# Shaping a minibinder against a Rhodobacterales DNA primase

A lone tryptophan sits amid a mostly helical site on our target, a DNA primase from Rhodobacterales, or possibly one domain of it. What does this surface ask of a 64-residue minibinder?

Target sequence: MRPMLIAAFCLLPVMAVAENPMCAPTGEIVALAVEARKSGEEGPAAITAITAEMTGDVALYAPAVQPLVDWVYSLDEAQLAEDVAGSYVTQCEAQ

Starting binder: MLEKFEKKIEKLIEEAKKNGNKEFLRMIENIAYTVMRFHFPKKGEEEEVEKFLEKIKEEIKELQ

This is the structural model for those sequences.
């Protein structure tokens, strides 16, 4: 008898221990918005591009793209230079 | 910018109310609190942020 398959399943759901499952996917939206803004992309174009990536399991988070991109585009340069996505996820998970 | 973000949050809350989607409502609340408390209040906006967060807390409480 080899219980290794059970142990492998226990390792796979590391993300499942997150108590707020929307924090990681919405944090990815924030990261994409920061990259878009730093690259000089216009806010509406970033919303369109990021929304197009909200497919499959994360499609339900598409409505969050616009408010999160708008927020990221409202940051000043000092704020943008920080780890915005990491700070967002940390605070999201603390709620 | 703050005012536009607030209007978008209110619109999402209204959509969640229409659909009866309590999971979506919790997502909206977490996003609003995270963004407004930690990344939005520029100097001088702290009172408006707290008033808005209290407002949406009461709106969401009425749906529970």
């Amino acid at each position: 008898m080899r219980p290794m398959l059970i142990a492998a399943f226990c390792l796979l759901p590391v993300m499942a221990v997150a108590e707020n499952p929307m924090c990681a996917p919405t944090g990815e939206i924030v990261a994409l918005a920061v990259e878009a803004r730093k690259s000089g992309e216009e806010g509406p174009a970033a919303i369109t591009a990021i929304t197009a990536e909200m497919t499959g399991d994360v499609a339900l988070y598409a409505p969050a793209v616009q408010p999160l991109v708008d927020w990221v585009y409202s940051l000043d340069e000092a704020q943008l230079a920080e780890d915005v996505a990491g700070s967002y996820v940390t605070q999201c998970e603390a709620q | 910018m703050l005012e536009k973000f607030e209007k978008k949050i209110e619109k999402l809350i209204e959509e969640a109310k229409k659909n009866g989607n309590k999971e979506f409502l919790r997502m909206i609340e977490n996003i609003a609190y995270t963004v407004m408390r930690f990344h939005f209040p520029k100097k001088g906006e702290e009172e408006e942020v707290e008033k808005f967060l209290e407002k949406i807390k009461e709106e969401i409480k009425e749906l529970q």

All structures and outcomes here are computed, so experiments might tell a different story. Labels such as W71 mean target residues unless marked as the binder's, and "position" always refers to the binder. Each trial is compared with the parent, the best design so far, and only improvements carry forward.

## F to N at position 38

This F, on the binder's second helix, rests against Q91. Does N help, hurt, or make no difference?

The prediction is neutral, so the parent stays. N also touches Q91, suggesting that the ring adds little.

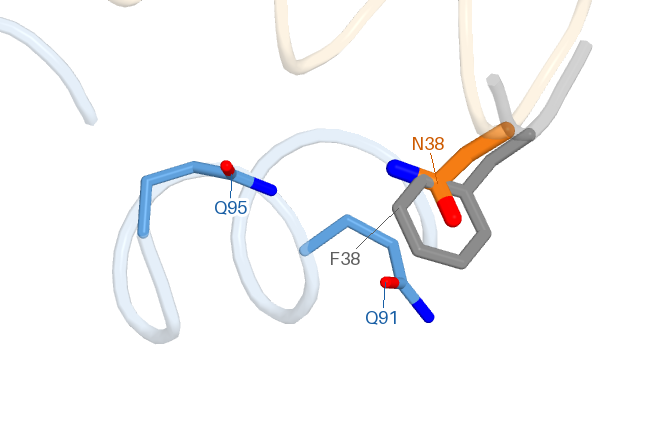
F to N at position 38 near Q91 and Q95, with the old side chain gray, the new orange and target residues blue. Dashes in these pictures mark polar contacts in a single prediction; some don't hold up in repeat predictions, and the text doesn't count them.

## F to L at position 38

The same F against Q91 now becomes L. Would dropping this change mean missing a better binder?

Yes, predicted binding improves, and this becomes the parent. L reaches W71, S87 and Y88 as well as Q91. Its branched, nonpolar shape probably fits beside those aromatics better than a rigid ring or a polar amide.

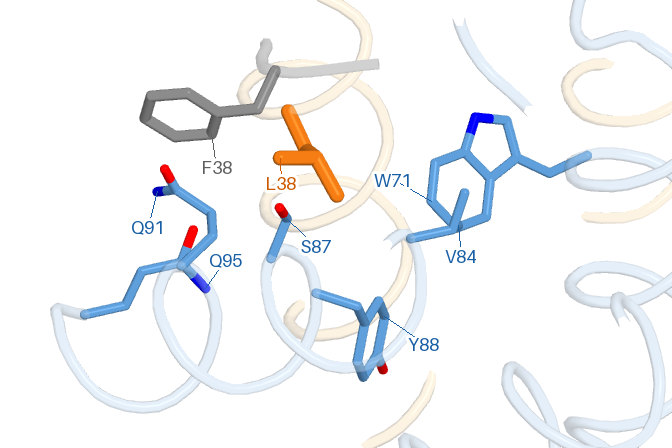
F to L at position 38, with W71, S87, Y88 and Q91.

## N to S at position 30, L to N at 38, H to Y at 39

In the parent, N touches M22, L lies against W71 and Y88, and H hydrogen-bonds to W71. Is affinity likely to rise or fall?

It is predicted to fall. S still touches M22 and Y hydrogen-bonds to S87 and the target backbone, but position 38 now reaches only Q91. Losing the leucine's packing is a plausible cause, though not isolated here.

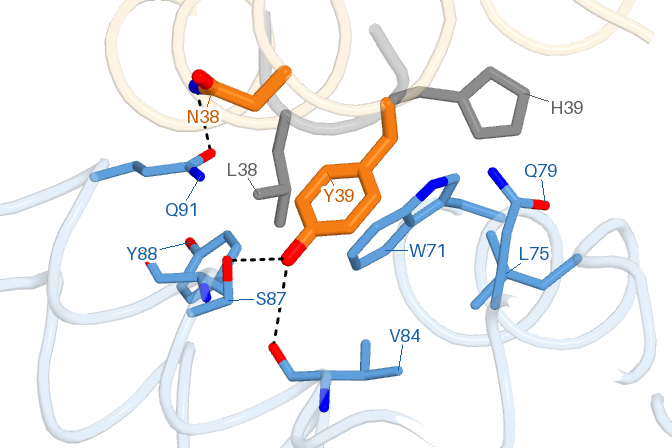
H to Y at position 39 and L to N at 38, with W71, V84, S87, Y88 and Q91.

## R to I at position 37

R leans on Q91 and hydrogen-bonds to Q95. Is I better, worse or equivalent?

About equivalent in the model, so R stays. I keeps the Q91 contact without the hydrogen bond, which may be dispensable or offset by a new one from binder N30.

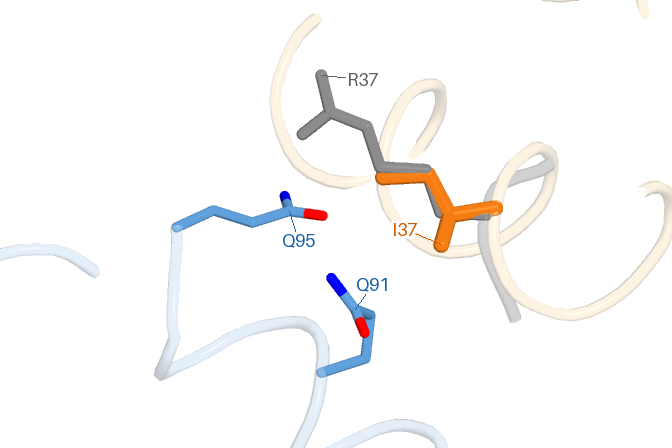
R to I at position 37, beside Q91 and Q95.

## T to Q at position 34

T nestles against Y88, Q91 and C92 and hydrogen-bonds to Q95. Would we lose anything by passing over Q?

No, predicted binding is far worse. The model cannot place this binder reliably, leaving no contacts to interpret. Perhaps the longer side chain does not fit.

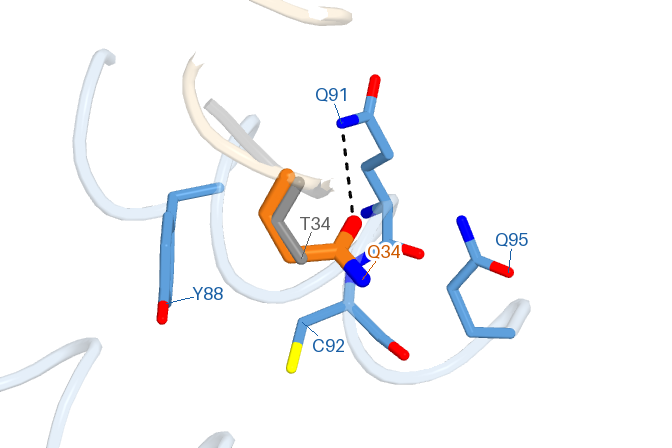
T to Q at position 34, with Y88, Q91, C92 and Q95.

## K to S at position 8, H to S at 39, E to F at 45

K, on the first helix, touches Q66 and P67, H hydrogen-bonds to W71, and E sits in a loop without lasting target contact. Should we expect a gain or a loss?

A predicted gain, and all three changes carry forward. Binder S8 touches P67 and hydrogen-bonds to D70, while position 39 only grazes W71 and position 45 still lacks a steady partner. A short hydroxyl may suit D70, but no single change can claim the credit.

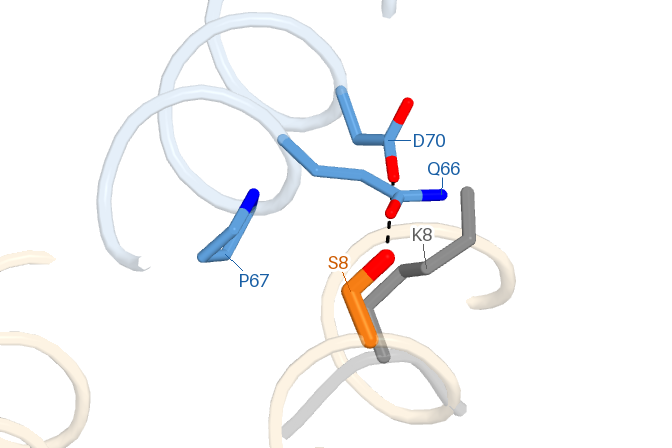
K to S at position 8, with Q66, P67 and D70.

## K to H at position 4, S to N at 8, T to D at 34

K and S both meet D70, while T sits against Y88, Q91 and C92. Does this trio help, hurt, or neither?

It hurts predicted binding badly. H scarcely reaches D70, though N and D keep most of the old contacts. Burying a charge against Y88 could be costly, but the other changes may contribute.

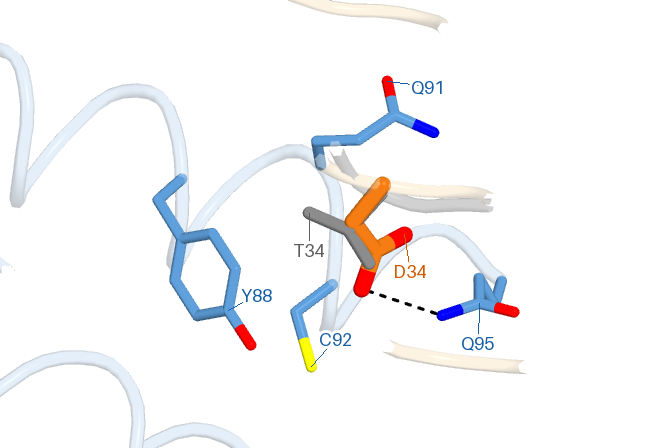
T to D at position 34, with Y88, Q91, C92 and Q95.

## I to Y at position 9

This first-helix I lies against P67. Would skipping Y cost us a better binder?

No, modelled binding declines sharply. Y still touches P67, but binder F5 loses that proline and binder I31 loses A64. The larger ring may disturb the neighboring packing.

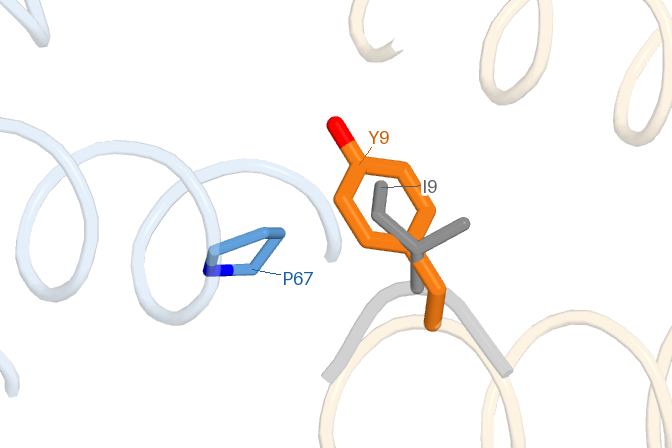
I to Y at position 9, beside P67.

## S to F at position 39

S only brushes W71. Is F likely to gain or lose affinity?

It is predicted to lose. F reaches W71 and L75, but binder I31 loses M22 and binder T34 loses a backbone hydrogen bond to Q95. Bulk here may shift the helix, which would also fit the earlier trial containing Y.

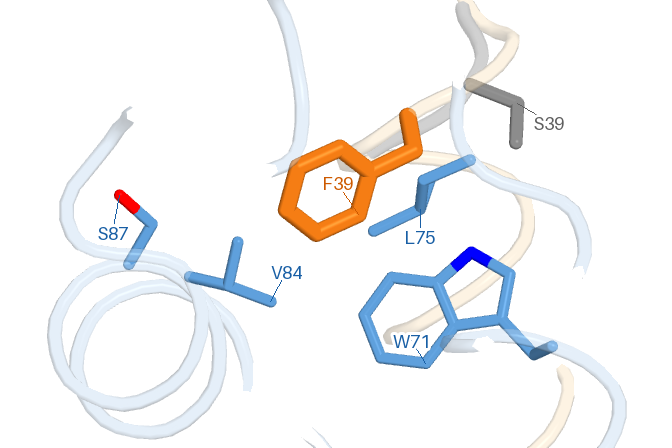
S to F at position 39, with W71 and L75.

## M to N at position 1

The binder's first residue makes glancing contact with S74. Is N helpful, harmful or neutral?

Helpful, by prediction, and it joins the parent. N is just as marginal against S74. Elsewhere Q95 gains a contact with binder Y33 and loses a hydrogen bond, leaving no clear explanation.

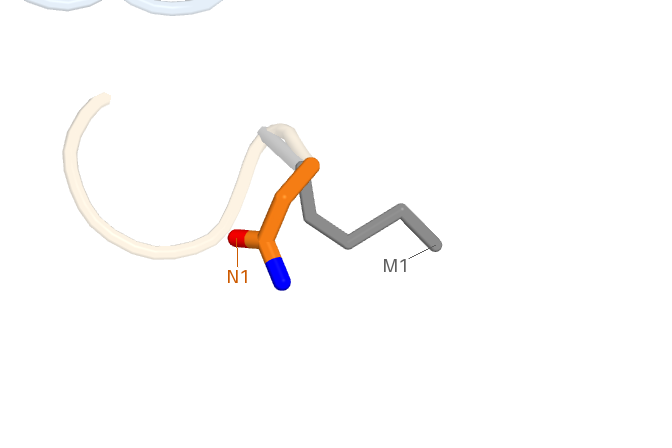
M to N at position 1, with no target residue close enough to show.

## I to M at position 31

Here I fits against M22, A64 and L68. Would discarding M mean overlooking an improvement?

No, computed binding is about the same, and the parent stands. M trades M22 for P67 while keeping the other two, so this nonpolar patch seems to accept either shape.

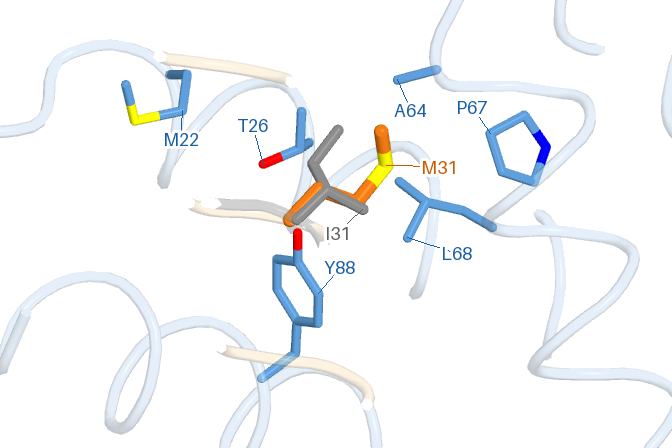
I to M at position 31, with M22, A64, P67 and L68.

## N to M at position 1, S to K at 8, F to E at 45

N skims S74, S hydrogen-bonds to D70, and F has no regular target partner. Which way does affinity move when all three revert?

Down, in the prediction. K forms a salt bridge with D70, yet binder F5 loses W71 and binder I31 loses M22. Lost packing may outweigh the charge pair, though we cannot blame one reversal.

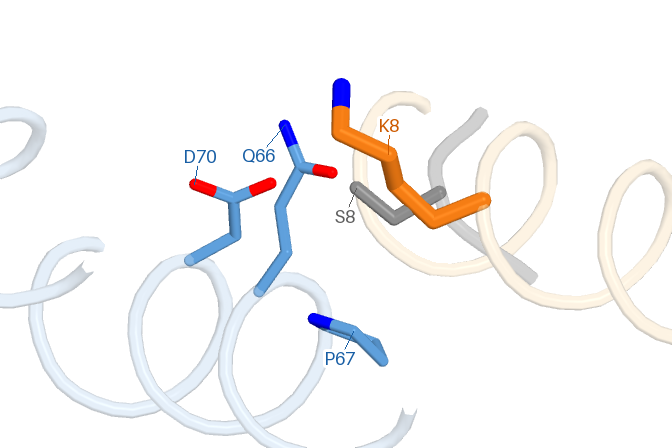
S to K at position 8, with Q66, P67 and D70.

## N to Y at position 30, V to M at 35, L to S at 38

N touches M22, V touches W71, and L spans W71, S87, Y88 and Q91. How would you rate this combination?

Predicted binding suffers greatly. Y adds N20 and Q95, and M adds P67 and L68, but S retains only W71. Removing the leucine is again a suspect, alongside crowding by the larger residues.

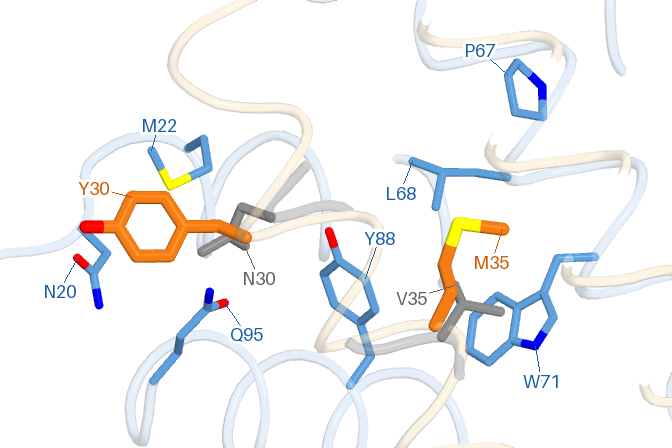
N to Y at position 30 and V to M at 35, with N20, M22, P67, L68, W71 and Q95.

## T to V at position 34

T hydrogen-bonds to Q95 from its place against Y88, Q91 and C92. If we set V aside, do we miss a stronger binder?

No, predicted affinity roughly holds, so T remains. The similarly shaped V keeps the packing without the hydrogen bond. Given the results with Q and D, a compact, uncharged side chain probably matters more than the hydroxyl.

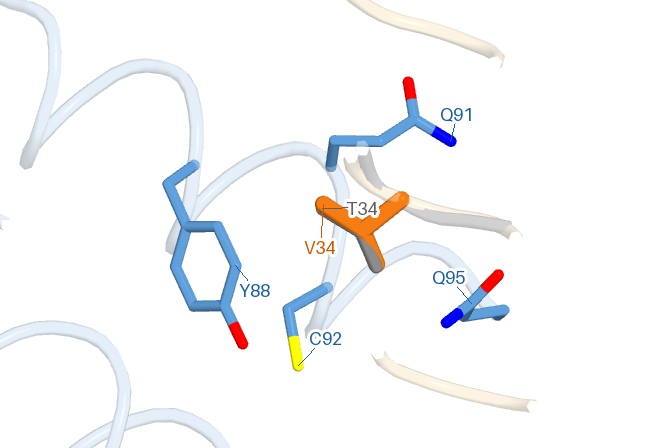
T to V at position 34, with Y88, Q91, C92 and Q95.

## K to L at position 22

This second-helix K makes no persistent target contact. Will L raise affinity, lower it, or leave it alone?

Predicted affinity rises, giving a new parent. L has no persistent contact either, so direct packing cannot explain it. An effect on the binder's own fold is possible.

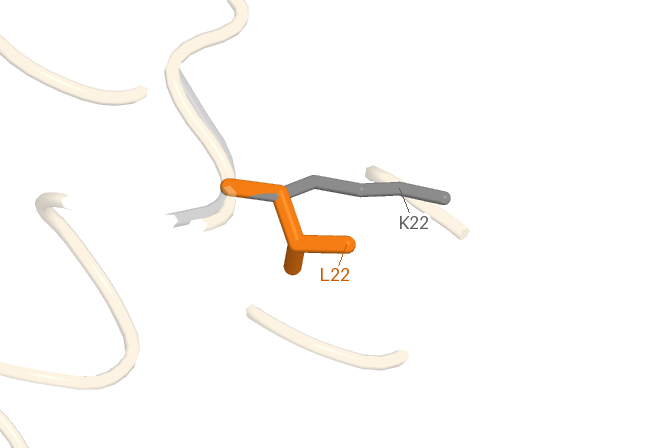
K to L at position 22, with no target residue near enough to draw.

## K to N at position 4, F to W at 5, R to Q at 37

K meets D70, F covers P67 and W71, and R touches Q91. Do these changes help, hurt, or cancel out?

They severely weaken modelled binding. W and Q keep those partners, but N lets go of D70 and binder S8 loses P67. The larger ring might displace the first helix, though its effect is not isolated.

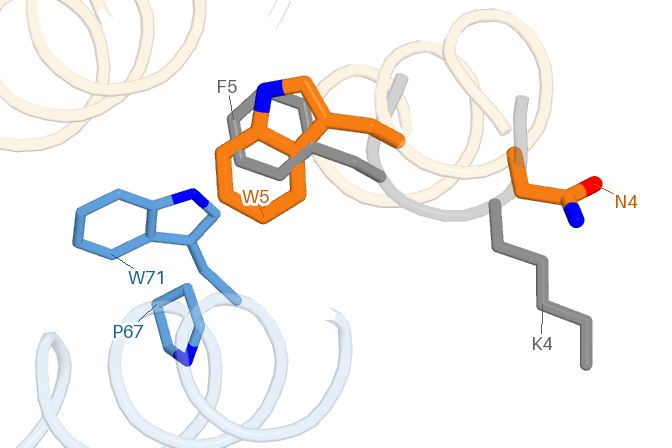
F to W at position 5 and K to N at 4, near P67 and W71, with the old binder overlaid on the new pose.

## M to F at position 27

In the parent, this second-helix M touches only Y61. Is a gain or a loss more likely with F?

A gain is predicted, and F is kept. It contacts M22, T26 and A64 as well as Y61, so the broad ring probably fills this largely nonpolar patch more completely.

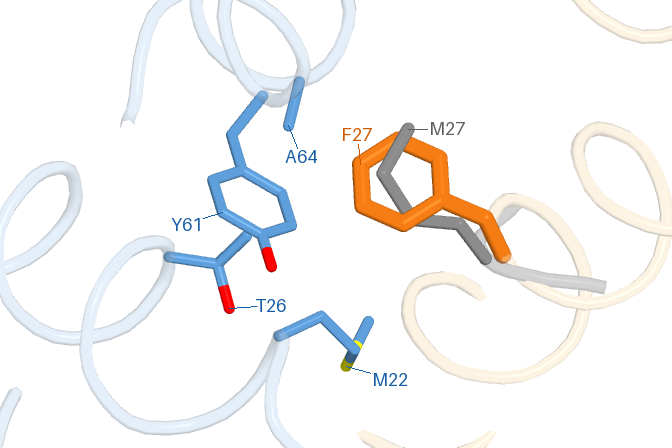
M to F at position 27, with M22, T26, Y61 and A64.

## What this target asks of a binder

That trial yields the best design overall, predicted to bind far better than the start. It carries binder residues N1, S8, L22, F27, L38, S39 and F45.

Final binder: NLEKFEKSIEKLIEEAKKNGNLEFLRFIENIAYTVMRLSFPKKGFEEEVEKFLEKIKEEIKELQ

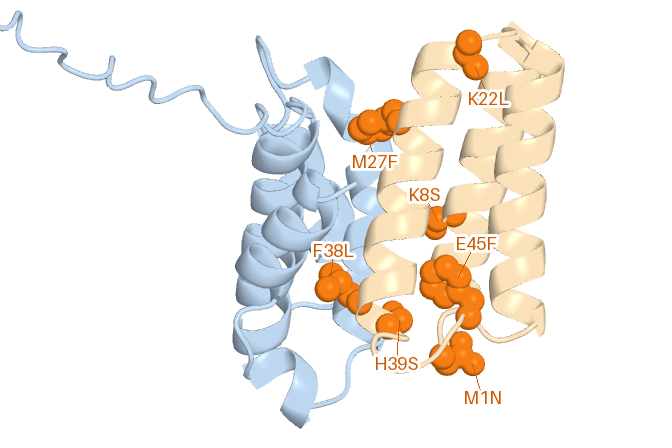
The final complex, with the target pale blue, the binder pale orange and side chains that differ from the start as orange spheres.

The predictions favor well-fitted, largely nonpolar packing from two helices. On the second, that means an aromatic at position 27 against M22 and Y61, I or M at 31, compact T or V at 34, and L at 38 against W71 and Y88. On the first, the favored design covers P67 with F at position 5 and I at 9, and meets D70 with K at 4 and S at 8. N at position 1 and L at 22 are also favored, for unclear reasons.

The predictions argue against Q at position 34, Y at 9 and F at 39. They also prefer L to small polar residues at 38 and, less certainly, disfavor a charge at 34. Extra hydrogen bonds or a salt bridge do not guarantee better predicted binding when packing is lost elsewhere.